# Fitting a minibinder to a peptidylprolyl isomerase

How does a helical binder settle on a surface where oily and charged side chains lie side by side? That is the problem posed by our target, a peptidylprolyl isomerase from Cafeteria roenbergensis. Every structure and binding effect here is a computed prediction and may be mistaken.

The target sequence: MREALQAAADGGARGARSEELASATEFDTGAAFSVNTTFKPKRCSGQLASPGHRVRIHYVGKFVHDSKVFASSFHTGSVPYRMVLGDPSELEAWNVGIEGMCPNERRSIVSPWNMAYGAKGNAKVGVPPKADVKFFIELVSVSERPAPGFSHLAKSRSEDL

The starting binder, 88 residues long: RSRLERLFGGIPGRRLRRIFEKLAKRIYNGLSEKSFQKYLNQLVEIVRTAKSEEERDRRVMDLLVEAFVQLEEEEAENGVQEEDEAAQ

Folding the sequences together gives this model.
């Protein structure tokens, strides 16, 4: 319980503002999670997006606070992103918001930070701590069967909940 | 329709043009006339002013993404839309 106060005094005015700057740099807008369908084809052809299945999506992500785009599948060669739905390594906002999509359906997903990049953000994609985000998702395709090694996600629905 | 062909007929590189034709057709056909004209003017400016193919392609892709966001905002206000040109 020593000289924490003296270290702050040496930093002068800059040290004193760091706590306010940390609060001011949080990009938490208080957004609630929501999903909104913006386009849906007349007939669903094929498998709906279901846990355990591989999905291919186009996406655009932007920050809620300033509407700046921070990521898109178009910037990576316009190749759809591939993920297994329900995989805990993927964004929770995507796992929840994509489930039930029909191929060619588009949705917008507003996500609080705790369902996206979390308290630490992600410096590699330029996402600050506690950033609320909005995603625009287009489902390109869904695999007919669960991906290899992910069949347990497709079957676990009937056991636990 | 001819405006979309004039738009993409000026872009060099058949592969890049083919990618943009598919994506932009969905986007630019769905935009309001005001938004379409805004993005068309910006595209022309990018083609005129870019100093390299890398810069041009990057700026065109940024513009396409912004147009896609604008389309989704406009579709949200107009309600869910049906399948596009396959249905005529």
């Amino acid at each position: 319980m020593r000289e924490a106060l003296q270290a702050a005094a040496d930093g002068g005015a800059r040290g004193a503002r760091s706590e306010e700057l940390a609060s001011a740099t949080e990009f938490d807008t208080g957004a609630a999670f929501s999903v909104n369908t913006t386009f849906k084809p007349k007939r669903c052809s094929g498998q709906l997006a279901s846990p355990g299945h591989r999905v291919r999506i186009h996406y655009v992500g932007k920050f809620v606070h300033d509407s700046k785009v921070f990521a898109s599948s178009f910037h990576t060669g316009s190749v759809p992103y591939r993920m297994v739905l329900g995989d805990p390594s993927e964004l929770e906002a995507w796992n929840v918001g994509i489930e039930g999509m029909c191929p060619n359906e588009r949705r917008s997903i507003v996500s609080p930070w705790n369902m996206a990049y979390g308290a630490k953000g992600n410096a590699k994609v330029g996402v600050p701590p506690k950033a609320d985000v909005k995603f625009f998702i287009e489902l390109v395709s869904v695999s007919e069967r669960p991906a290899p090694g992910f069949s347990h996600l497709a079957k676990s629905r009937s056991e636990d909940l | 329709r001819s405006r979309l062909e004039r738009l993409f007929g000026g872009i060099p590189g058949r592969r890049l043009r083919r990618i943009f034709e598919k994506l932009a057709k969905r986007i630019y056909n769905g935009l309001s006339e005001k938004s379409f004209q805004k993005y068309l003017n910006q595209l022309v400016e990018i083609v005129r002013t870019a100093k390299s193919e890398e810069e041009r392609d990057r700026r065109v892709m940024d513009l396409l993404v912004e147009a896609f966001v604008q389309l989704e905002e406009e579709e949200a206000e107009n309600g869910v839309q049906e399948e596009d040109e396959a249905a005529q």

The site spans strands bearing Thr38, Val60, Arg106 and Phe136, and a short helix bearing Phe74 and His75. The binder meets it mainly through helix 4, with help from helix 2. Each step makes one or more replacements in the running best, initially the starting design.

## Around the target's Phe74 and His75

We begin with D62G, and the modelled interaction gets weaker. Binder Asp62, in helix 4, hydrogen-bonds to target His75. Glycine has no side chain to offer and tends to loosen helices, which may be why the binder can no longer be placed reliably.

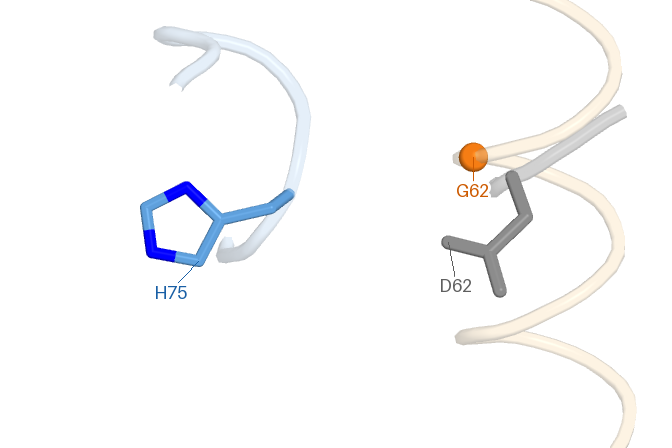
D62G beside target His75, with the old side chain gray, the new one orange and target residues blue. In every panel, a dashed line is a polar contact in that particular model; some don't hold up in repeat predictions, and the text doesn't count them.

M61F/E83D gives a poorer predicted binder. Binder Met61 lies against target Phe74 and His75, while Glu83, farther along helix 4, grazes target Phe39. A rigid ring may fit less easily than flexible methionine, but the new pose is uncertain and neither replacement is tested alone.

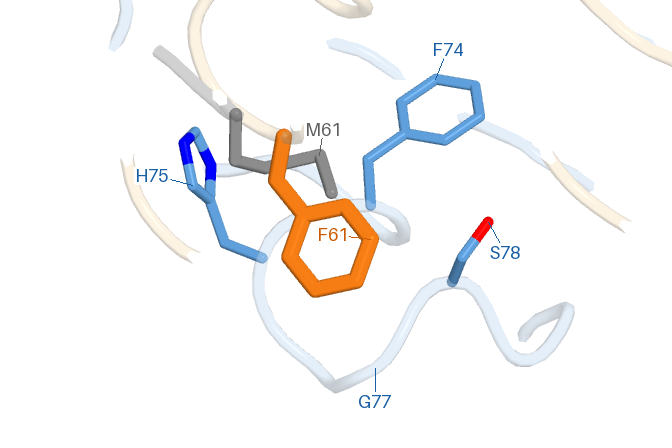
M61F with target Phe74, His75, Gly77 and Ser78.

With D62G/A76E, predicted binding is about unchanged. Gly62 only brushes target His75. Binder Ala76 had no lasting contact, whereas Glu76 rests on target Thr38, hydrogen-bonds to Ser108 and forms a salt bridge with Lys134. These gains plausibly offset the cost of glycine. The pair is not kept.

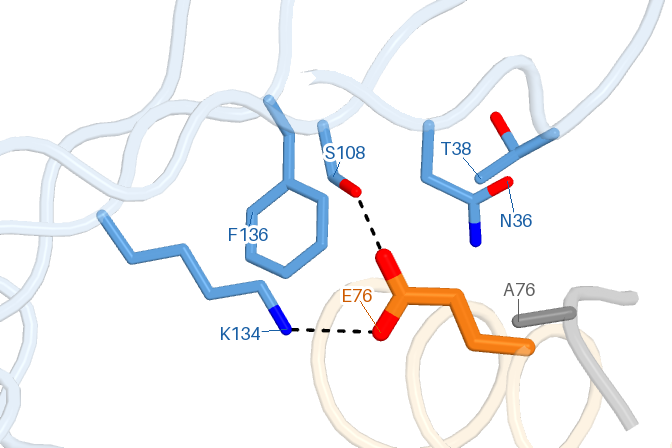
A76E with target Thr38, Ser108 and Lys134.

Next comes L23M/V65L, which weakens the modelled interaction. Binder Leu23, in helix 2, touches target Phe74, and binder Val65 nestles among target Val60, Val69, Phe74 and His75. Leucine may crowd that spot, though the paired change and an unreliable pose leave the cause open.

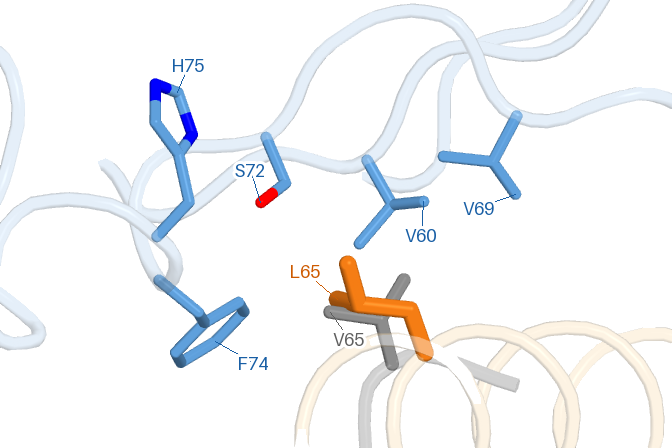
V65L among target Val60, Val69, Phe74 and His75.

## Across the target's strands

E72I/E82L makes a far better predicted binder and becomes the running best. Binder Glu72 had a hydrogen bond to target Thr38, a salt bridge with Arg106 and contact with Phe136. Ile72 packs against all three, suggesting that threonine's methyl group, arginine's carbon chain and the ring together welcome a nonpolar partner.

Meanwhile binder Leu82 reaches target Phe39 and Lys40, where Glu82 had no stable contact. Binder Phe68 and Val69 also gain packing, while Glu73 loses its salt bridge to target Lys62. This step alone cannot divide the credit.

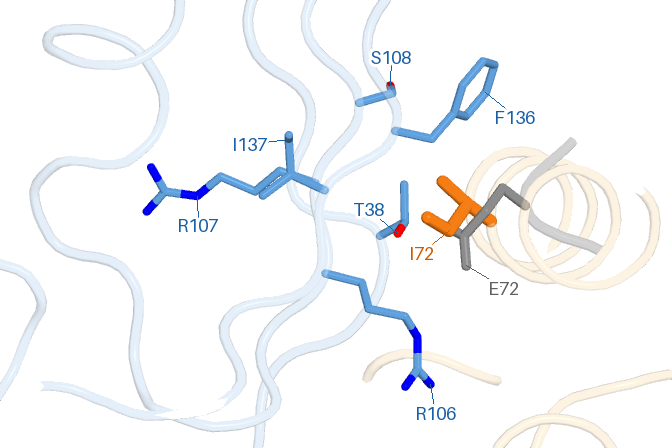
E72I with target Thr38, Arg106 and Phe136.

After I72L/A87I, the modelled interaction is far weaker. Binder Leu72 keeps target Arg106 and Phe136 but loses Thr38, and binder Phe68 loses target His58. Position 87, in the binder's tail, holds no contact before or after. Isoleucine's branch near the backbone probably suits position 72, although A87I may contribute to the loss.

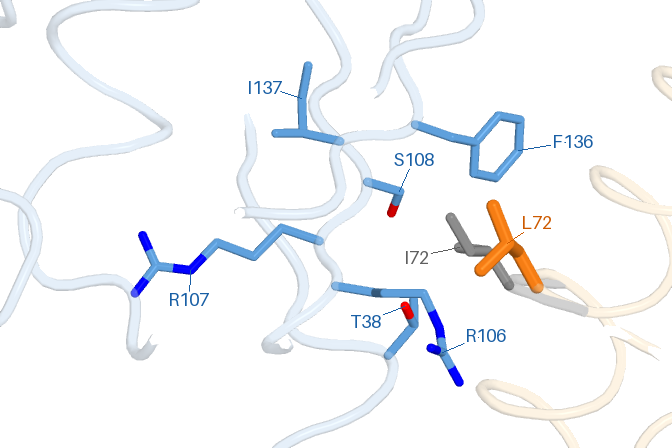
I72L with target Thr38, Arg106 and Phe136.

Q37E leaves predicted binding much as it was and is set aside. It adds a negative charge in binder helix 3, where neither side chain engages the target.

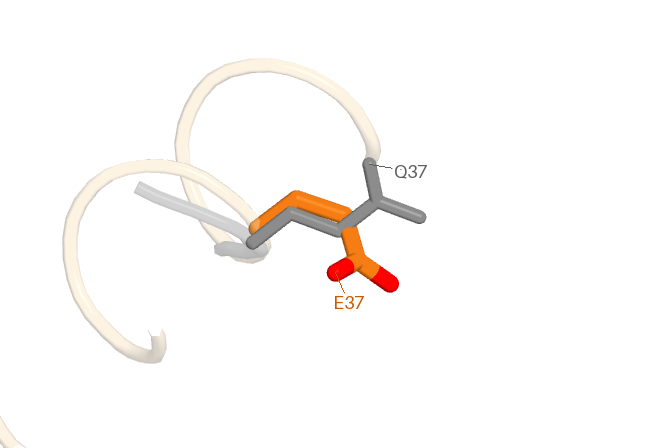
Q37E, with no target residue near enough to draw.

The combination F68L/L82Y/A86E is a much poorer predicted binder. Binder Phe68 spreads over target His58, Tyr59, Val60, Phe74, Phe136, Ile137 and Glu138; leucine retains only Phe74. Binder Tyr82 keeps target Phe39 but not Lys40, and Glu86 loses alanine's faint contact with target Lys40 and Arg43.

The pose shifts too, pulling binder Leu71 and Ile72 off target Arg106. Losing the broad aromatic ring is the likeliest cause, though the replacements are not separated.

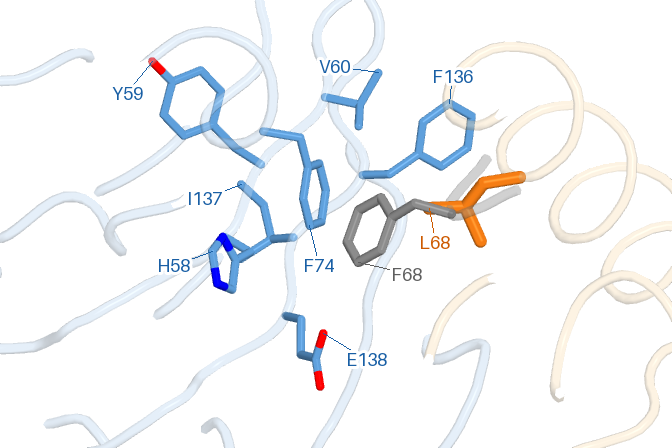
F68L with target His58, Val60, Phe74 and Phe136.

## The target's short helix and adjoining loop

V65A strengthens the modelled interaction and is carried forward. Where binder Val65 touched target Val60, Val69, Phe74 and His75, alanine touches only Phe74, so added contact here cannot explain the gain. Perhaps the smaller side chain relieves crowding, and alanine also favors a helix more than valine does.

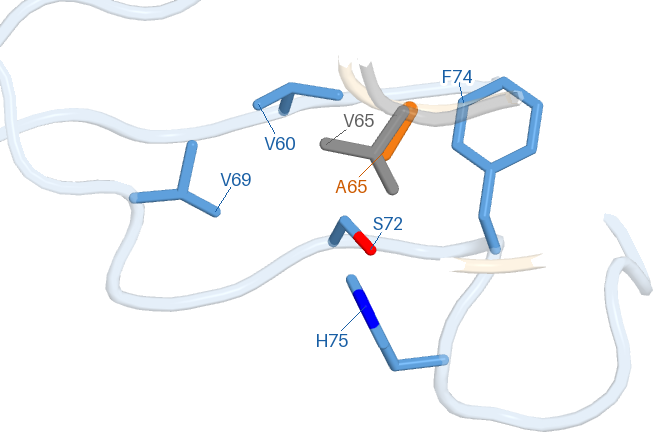
V65A with target Val60, Val69, Phe74 and His75.

F20Y/R58E/M61E yields a better predicted binder, our new running best. In helix 2, Tyr20 meets target Ser78, where phenylalanine had no settled contact. Binder Met61 by now also lies on Ser78; Glu61 instead lies along target Phe74 and His75 and hydrogen-bonds to the backbone of Gly77. Binder position 58 stays out of contact. Polar tips may suit this loop's exposed polar groups, but the gain belongs to the set.

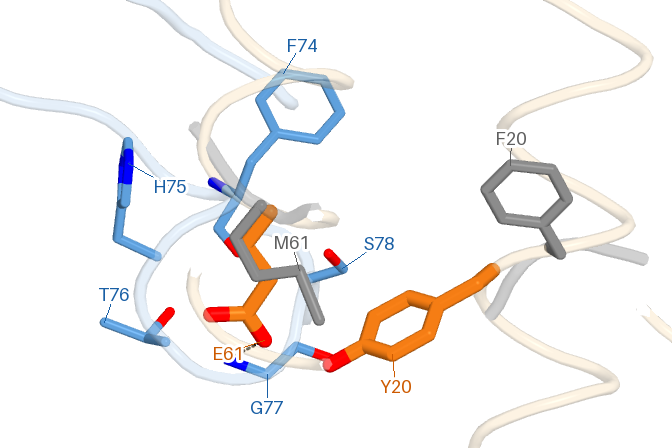
M61E and F20Y with target Phe74, His75, Gly77 and Ser78.

With I19V/A65Y, the modelled interaction becomes much weaker. Shortening binder Ile19 removes a light touch on target Gly77 and Ser78. Binder Tyr65 reaches beyond Phe74 to target Val60, Val69, Ser72 and His75, yet that extra contact brings no net benefit. I19V clouds the reading, but the alanine, valine, leucine and tyrosine results are all consistent with limited room at position 65.

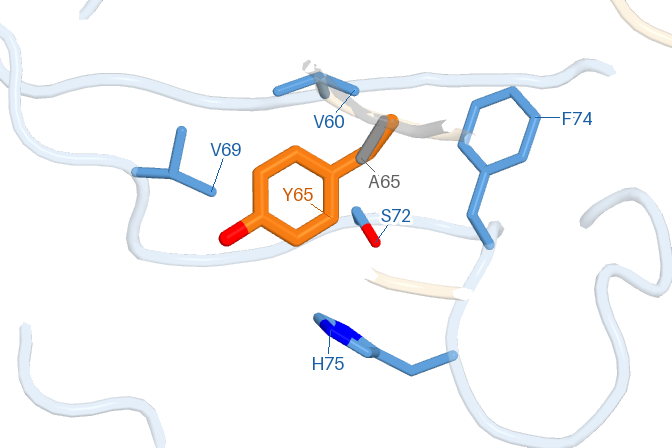
A65Y among target Val60, Val69, Ser72, Phe74 and His75.

V80P makes no appreciable difference to predicted binding and is not retained. Neither residue holds the target, though binder Leu23 picks up target His58. Proline usually disrupts helices, so this late stretch of helix 4 seems tolerant.

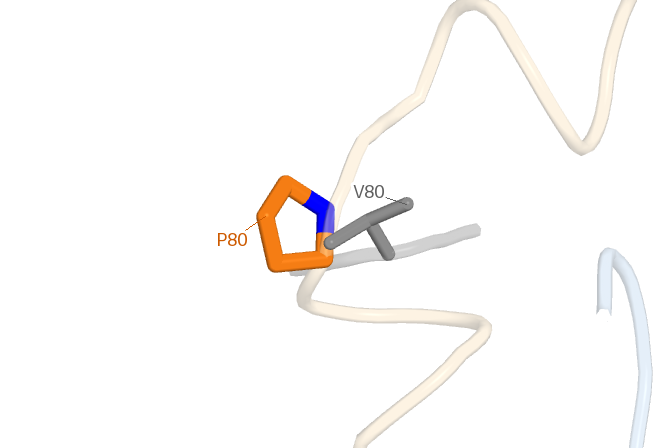
V80P, with the old binder laid onto the new pose and no target residue close enough to draw.

## The strand face and the binder's helix 2

I72E produces a far poorer predicted binder. Binder Glu72 still touches target Arg106 and Phe136, and now hydrogen-bonds to Thr38 and the backbone of Ile137. Those bonds apparently cannot repay the cost of drawing a charge out of water. Because this replacement stands alone, it supports isoleucine as a major source of the E72I/E82L gain.

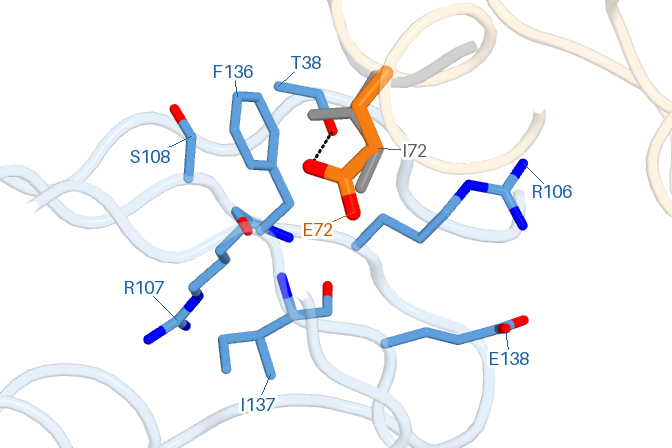
I72E with target Thr38, Arg106, Phe136 and Ile137.

For L23A/L82E, the modelled interaction holds about level, and the running best stays. Binder Ala23 still reaches target Phe74, as leucine did. Binder Leu82 no longer has a persistent contact in the running best, and glutamate makes none either. Elsewhere, binder Ile19 gains target Val79 while Glu61 loses its bond to target Gly77. Neither leucine appears essential.

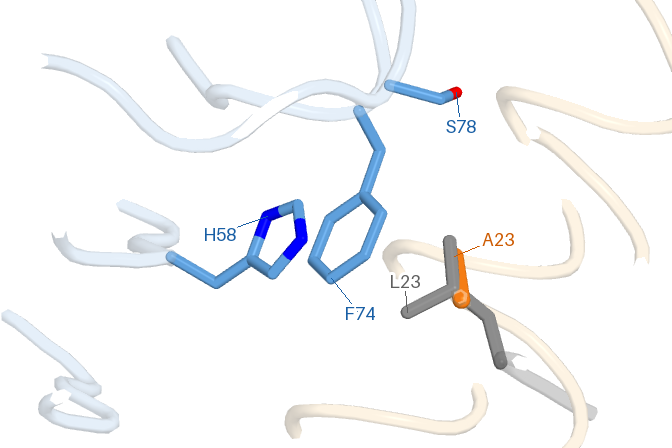
L23A with target His58, Phe74 and Ser78.

L23P is neither a better nor a poorer predicted binder, and is not adopted. Proline trades leucine's packing on target Phe74 for a glancing touch on Phe74 and Ser78. Binder Ile19 and Tyr20 settle against target Gly77, possibly compensating.

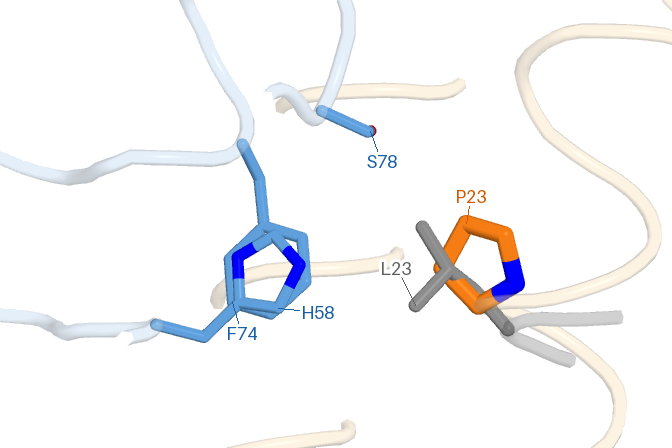
L23P with target His58, Phe74 and Ser78.

G9S/D57N/V80P also leaves the modelled interaction about the same. Binder positions 9, in helix 1, and 57, in helix 4, remain uninvolved. Pro80 just skims target Thr38, and binder Leu23 again meets target His58. These replacements are not kept.

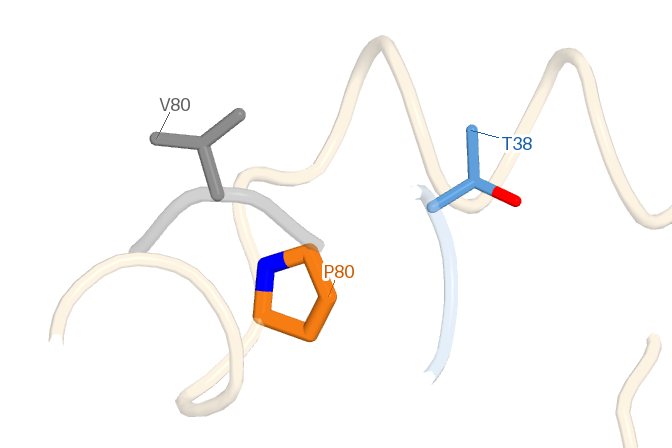
V80P near target Thr38, with the old binder laid onto the new pose.

## What this target wants

The best design carries F20Y/R58E/M61E/V65A/E72I/E82L. It is a far better predicted binder than the start, and its interface is modelled with confidence.

Its sequence: RSRLERLFGGIPGRRLRRIYEKLAKRIYNGLSEKSFQKYLNQLVEIVRTAKSEEERDERVEDLLAEAFVQLIEEEAENGVQLEDEAAQ

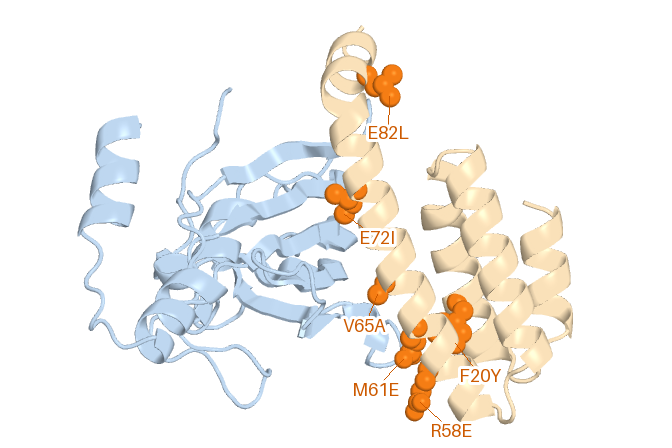
The final complex, with the target pale blue, the binder pale orange and side chains that differ from the start as orange spheres.

The predictions favor a nonpolar core on helix 4: isoleucine at binder position 72 against target Thr38, Arg106 and Phe136, a broad aromatic ring at 68 across the strands, and a small residue at 65 beside target Phe74. The evidence for 72 and 65 includes single replacements; that for 68 is less direct.

Around this core, they favor polar partners: binder Asp62 for target His75 and, as part of a set, Glu61 and Tyr20 for the loop at target Gly77 and Ser78. Binder Arg26 and Glu75 form salt bridges with target Glu138 and Arg106, though neither is tested. Binder positions 23, 37 and 80 look permissive.

The predictions argue against glutamate and probably leucine at 72, bulk at 65, a smaller side chain at 68, and uncompensated glycine at 62.